The target was a bacterial endonuclease, possibly a single domain of the full protein, and the binder was an antibody Fv.

Target sequence: MSWFVYILECRNQSLYTGMTNDLEKRVNLHRNGKAAAYTRSFGVTGLVYSEACATKSKALKREAQIKK

Starting heavy and light chains: VH: QVQLVQSGAEVKKPGSSVKVSCKASGGTYDTPYFSWVRQAPGQGLEWMGWINEDDSLTNYAQKFQGRVIITADESSNTAYMELNSLKSEDTAVYYCAKQELRLRRGGKKETLDLGEIWGQGTMVTVSS VL: DIVLTQTPLSLPVSLGDQASISCRSSQSPSSSNIIIFTHWYLQKPGQSPKLLIYKVSNRASGVPDRFSGSGSGTDFTLKISRVEAEDLGVYFCSQSLTVLTTTFGAGTKLELK

The site spanned β-strands and neighboring helices. Initially, the heavy chain met target I7, Q13–L15, Y49, E51–A54, K58 and the C-terminus, while the light chain met target L23, E24, V27, L47 and V48. Numbering runs sequentially along each chain, not by an antibody scheme. All structures were modeled, so every effect on binding should be read as a prediction rather than a measurement. Each step was compared with the parent, the best design up to that point.

In the first step, heavy-chain D55E was predicted to weaken binding. The CDR-H2 aspartate had hydrogen-bonded to the backbone of target A54 and rested against A54 and K58. The variant could not be placed reliably, but glutamate's extra methylene may have carried the same charge too far out.

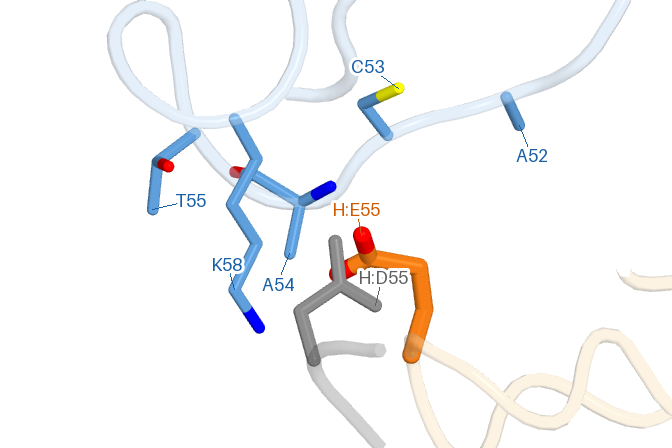
Heavy-chain D55E near target A54 and K58, with the old side chain gray, the new one orange and target residues blue. In every panel, a dashed line is a polar contact in that particular model; a bond that most other predictions lack is treated as absent in the text.

Heavy-chain L112F scored level with the parent and was not kept. The CDR-H3 leucine had contacted target I7, and phenylalanine also reached L15, V48 and Y49. This hydrophobic patch accommodated a ring without rewarding it.

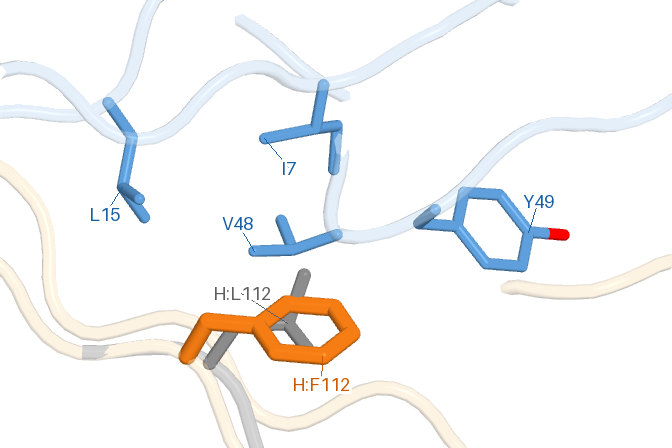
Heavy-chain L112F with target I7, L15, V48 and Y49.

Heavy-chain L57P was predicted to destabilize the complex. Leucine had lain across target A52, C53 and A54 from CDR-H2. The variant's pose was uncertain, although proline would be expected to shorten that nonpolar reach and constrain the backbone.

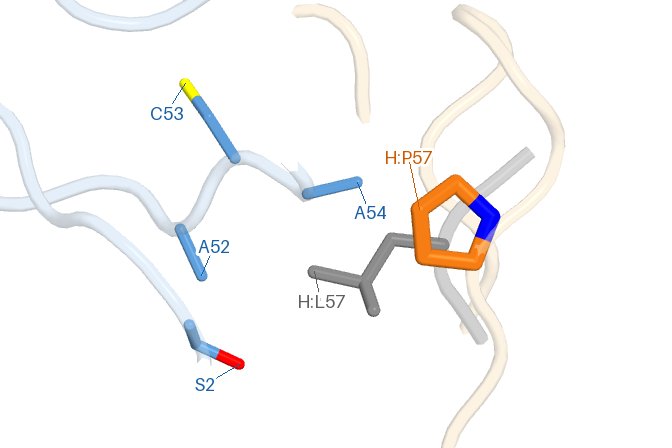
Heavy-chain L57P, overlaid on the parent's pose, beside target A52–A54.

Heavy-chain R105D with light-chain T98F scored far below the parent. R105 in CDR-H3 had hydrogen-bonded to the backbone of target I66–K68, and T98 in CDR-L3 had touched target L23. Aspartate cannot replace arginine as a donor, and phenylalanine adds considerable bulk, but no dependable pose emerged and neither mutation was tested alone.

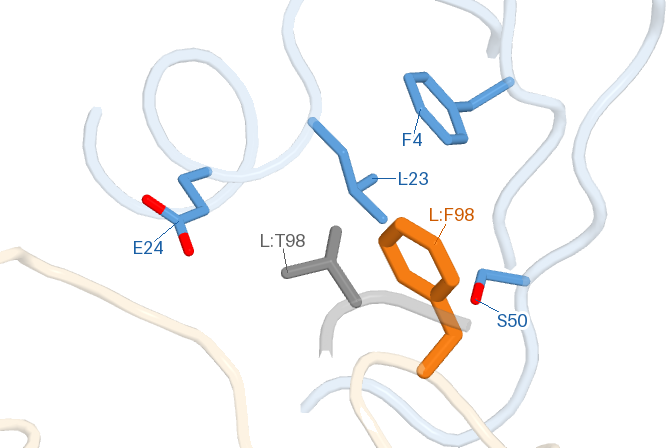
Light-chain T98F near target F4, L23, E24 and S50.

Heavy-chain N52E/D55N was predicted to weaken binding greatly. These CDR-H2 residues had hydrogen-bonded to the target backbone at A52 and A54, respectively. Shifting the negative charge and removing the amide at position 52 may have upset this arrangement, though the new geometry was unresolved.

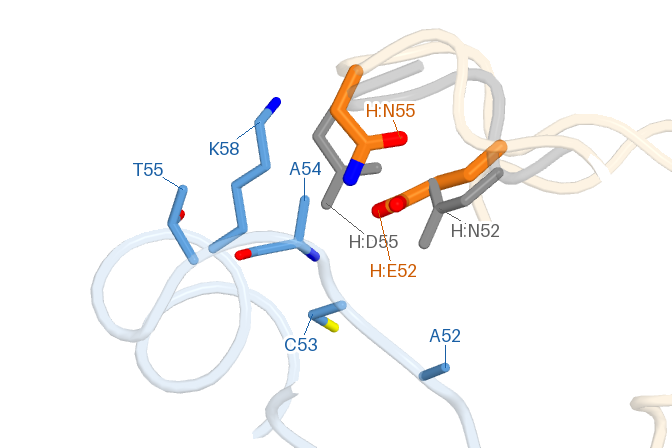
Heavy-chain N52E/D55N beside target A52–T55 and K58.

Heavy-chain D55E with light-chain V99F scored below the parent. V99 in CDR-L3 had only grazed target F4, S50 and A52. As with D55E alone, the model settled on no trustworthy placement, so the larger ring offered no evident rescue.

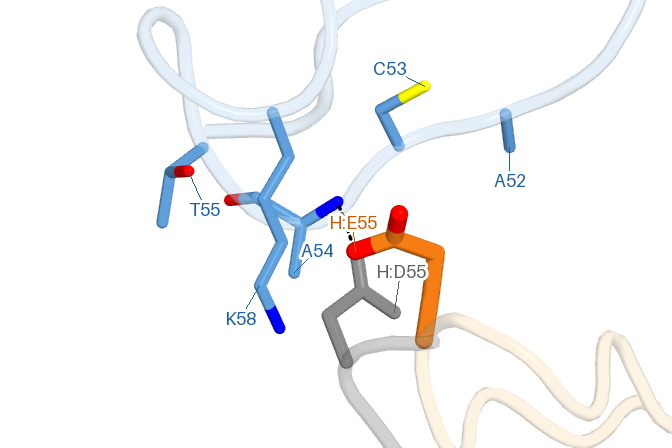
Heavy-chain D55E with target A52–T55 and K58.

Light-chain I34W was predicted to strengthen binding and became the parent. The CDR-L1 isoleucine had hydrogen-bonded to target E24 through its backbone, whereas tryptophan lay against target V27, R31, V44, T45 and G46. Its broad indole probably covered surface between helix and strand that isoleucine could not reach. Nearby, light-chain S32 gained a hydrogen bond to target E24 and light-chain F37 reached target V48, while light-chain I35 lost its E24 hydrogen bond and V27 contact.

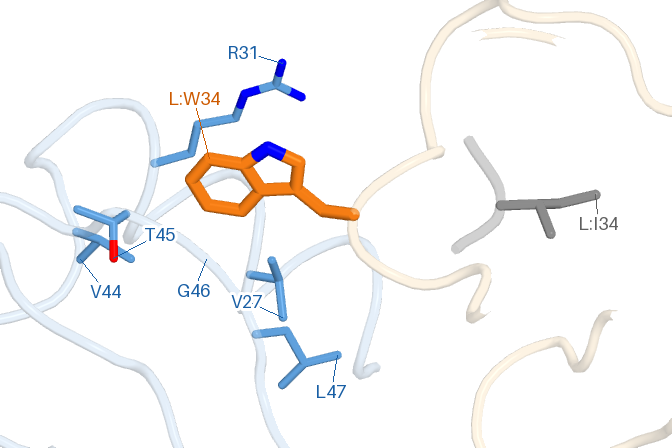
Light-chain I34W with target V27, R31 and V44–L47, the earlier binder overlaid on the variant's pose.

Heavy-chain T31M/L57Y scored well below the new parent. T31 in CDR-H1 had contacted target Y49, and L57 had covered target A52–A54. Both replacements were larger and may have fitted poorly, but the pose was too uncertain to implicate either.

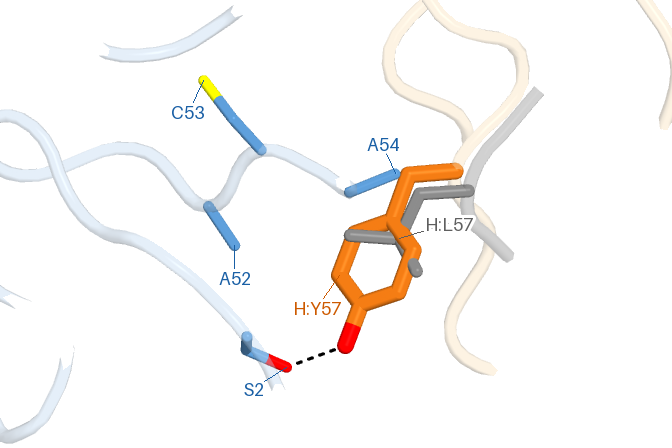
Heavy-chain L57Y near target S2 and A52–A54.

Heavy-chain D54S left predicted binding essentially unchanged and was not retained. Both residues hydrogen-bonded to target K58 through their own backbone, which plausibly made the side chain dispensable in this parent.

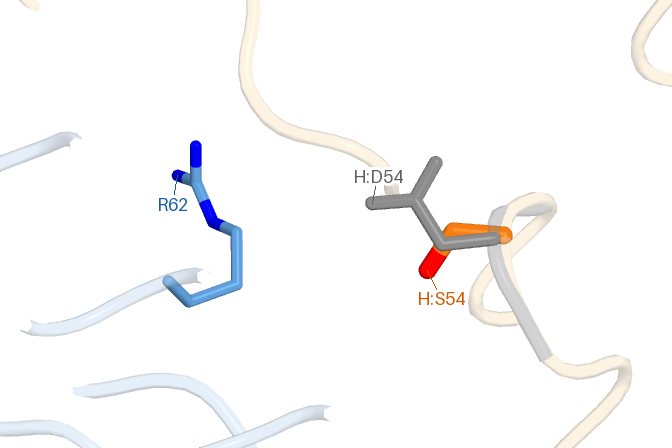
Heavy-chain D54S near target R62.

Light-chain I35F scored above the parent and was carried forward. Isoleucine had contacted target E24 and L47, and phenylalanine added L23 and V27. Fuller coverage of this nonpolar helix face, next to light-chain W34, apparently outweighed losing the hydrogen bond from light-chain S32 to target E24.

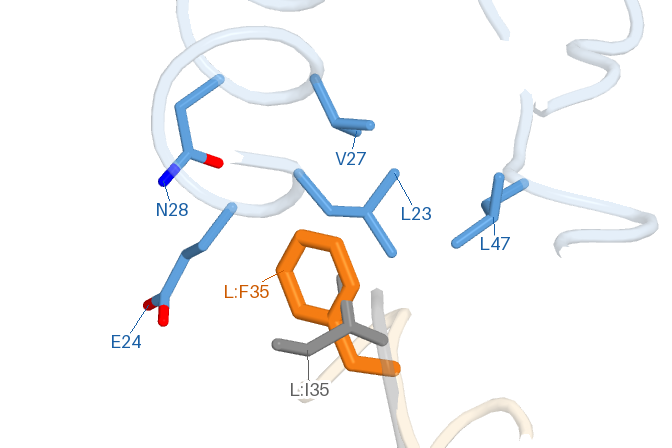
Light-chain I35F with target L23, E24, V27, N28 and L47.

Heavy-chain L112P was predicted to destabilize the complex severely. Position 112 exchanged target I7 for V48, and heavy-chain E110 lost both its backbone pairing with target Q13 and its contact with S14. Since phenylalanine had been tolerated here, proline probably acted by distorting CDR-H3.

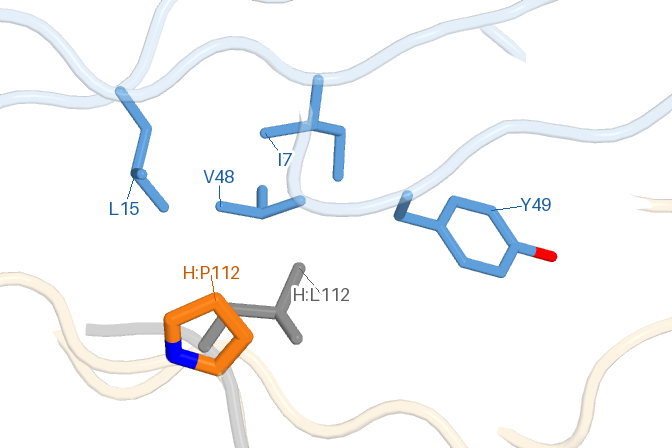
Heavy-chain L112P with target I7, L15, V48 and Y49.

Heavy-chain L57A scored far below the parent. Alanine held no persistent target contact, suggesting that a methyl group was too short to replace leucine over target A52–A54. Small shifts elsewhere, including heavy-chain L112 reaching target V48, did not compensate.

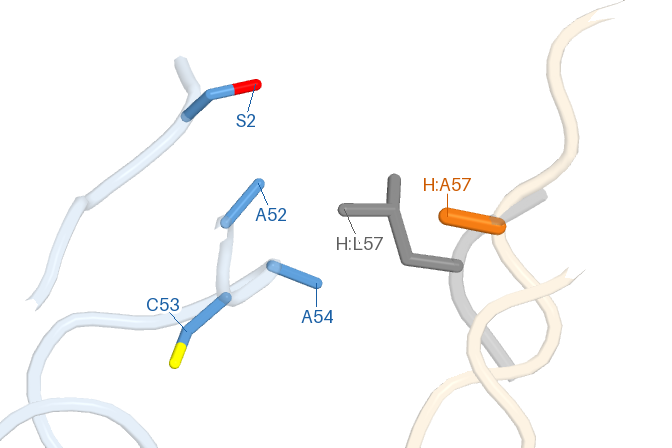
Heavy-chain L57A beside target S2 and A52–A54.

Heavy-chain D55G with light-chain L97Y was predicted to stabilize the complex, and both were retained. Glycine gave up the contacts with target A54 and K58, while the CDR-L3 tyrosine hydrogen-bonded to target E24 where leucine had made no lasting contact. Heavy-chain D54 traded its backbone hydrogen bond to target K58 for a salt bridge, and heavy-chain L112 and L114 reached target Y49. Heavy-chain N52 lost its bond to target A52, and light-chain F35 left target L23. Glycine may have let CDR-H2 resettle, and tyrosine supplied a donor suited to a carboxylate, but their contributions were not separated.

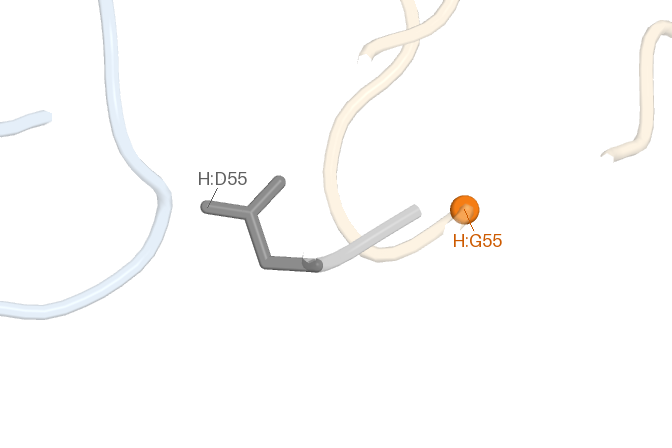
Heavy-chain D55G, with the earlier binder overlaid on the variant's pose and no target residue near enough to draw.

Heavy-chain D54T was predicted to weaken binding sharply. Threonine only brushed target K58, and contacts from heavy-chain L112 to target Y49 and light-chain W34 to target L47 also disappeared. Serine had been neutral earlier, so the charge at this position probably mattered only once the salt bridge had formed.

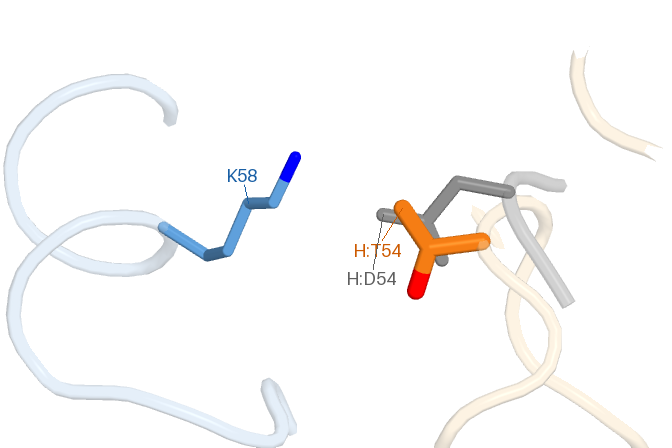
Heavy-chain D54T with target K58.

Heavy-chain E110P scored below the parent. Glutamate had paired backbone to backbone with target Q13, contacted S14 and L15, and hydrogen-bonded to the L15 backbone. Proline, which lacks both a backbone NH and a polar side chain, kept only a faint L15 contact, and heavy-chain L103 lost target I7. The missing hydrogen bonds were a likely cause.

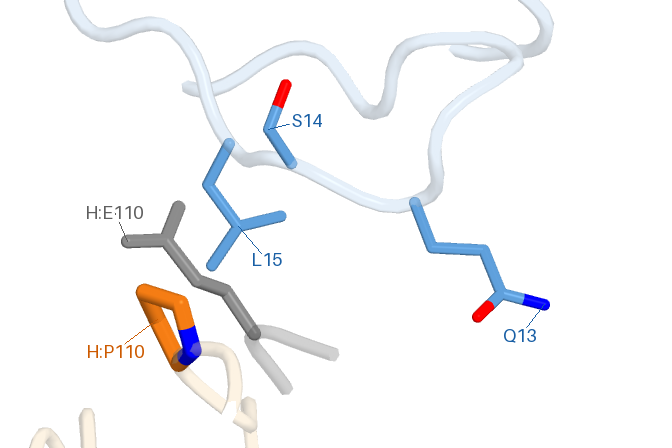
Heavy-chain E110P beside target Q13–L15.

Heavy-chain T31V/K109I was predicted to destabilize the complex. Valine contacted target Y49, which T31 no longer did consistently, and isoleucine preserved the CDR-H3 lysine's contact with target Q13. Heavy-chain L103 again lost target I7, but the contacts did not clearly explain the decline.

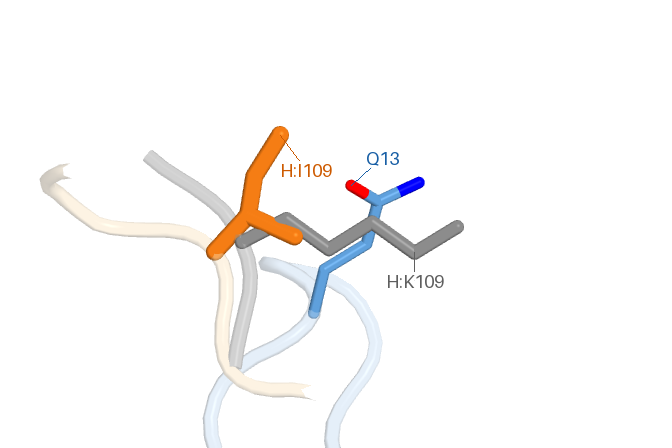
Heavy-chain K109I with target Q13.

Heavy-chain E53I/E110P scored far below the parent. Neither residue at CDR-H2 position 53 engaged the target steadily, and proline again forfeited the hydrogen bonds to target Q13 and L15. Heavy-chain L103 and L112 and light-chain W34 lost target I7, Y49 and L47, respectively. The drop exceeded that of E110P alone, suggesting an indirect cost from E53I.

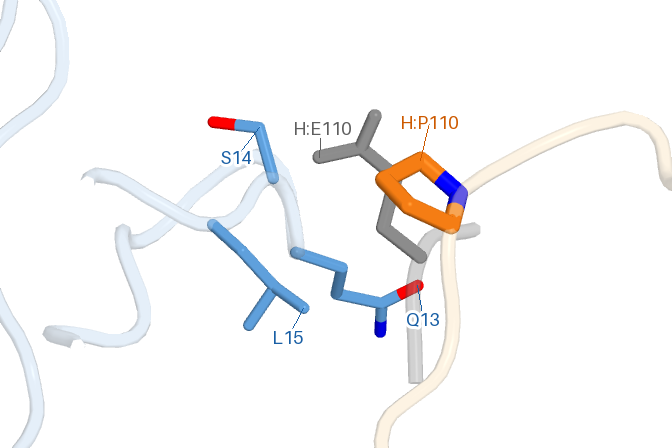
Heavy-chain E110P near target Q13, S14 and L15.

The best design combined light-chain I34W/I35F/L97Y with heavy-chain D55G. It scored far above the starting Fv, although its interface was modeled with only moderate confidence.

Final heavy and light chains: VH: QVQLVQSGAEVKKPGSSVKVSCKASGGTYDTPYFSWVRQAPGQGLEWMGWINEDGSLTNYAQKFQGRVIITADESSNTAYMELNSLKSEDTAVYYCAKQELRLRRGGKKETLDLGEIWGQGTMVTVSS VL: DIVLTQTPLSLPVSLGDQASISCRSSQSPSSSNWFIFTHWYLQKPGQSPKLLIYKVSNRASGVPDRFSGSGSGTDFTLKISRVEAEDLGVYFCSQSYTVLTTTFGAGTKLELK

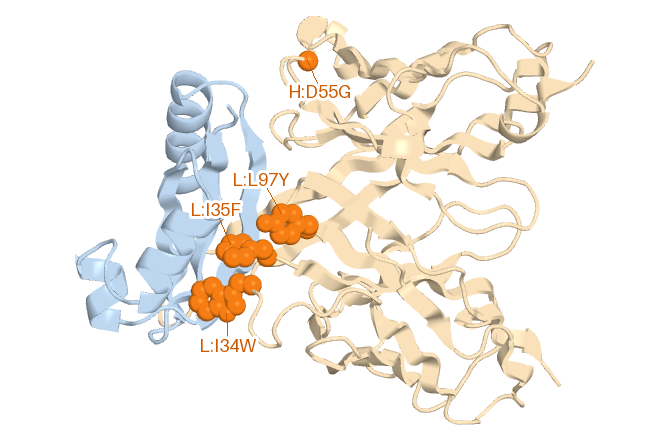
The final complex, with the target pale blue, the binder pale orange and side chains differing from the start as orange spheres.

Overall, the predictions favored large aromatics at light-chain positions 34 and 35, covering the target surface around V27 and L47. They also favored leucine at heavy-chain 57 over target A52–A54, and leucine or phenylalanine at heavy-chain 112 near target I7 and Y49. The preferred polar contacts were heavy-chain E110 along the target Q13–L15 backbone and an acidic heavy-chain 54 wherever it could pair with target K58. Glycine at heavy-chain 55 and a tyrosine donor at light-chain 97, facing target E24, were supported only as a pair. The models disfavored proline at heavy-chain 57, 110 and 112, truncation at 57, glutamate at 55, and removing the charge at 54 once its salt bridge was in place.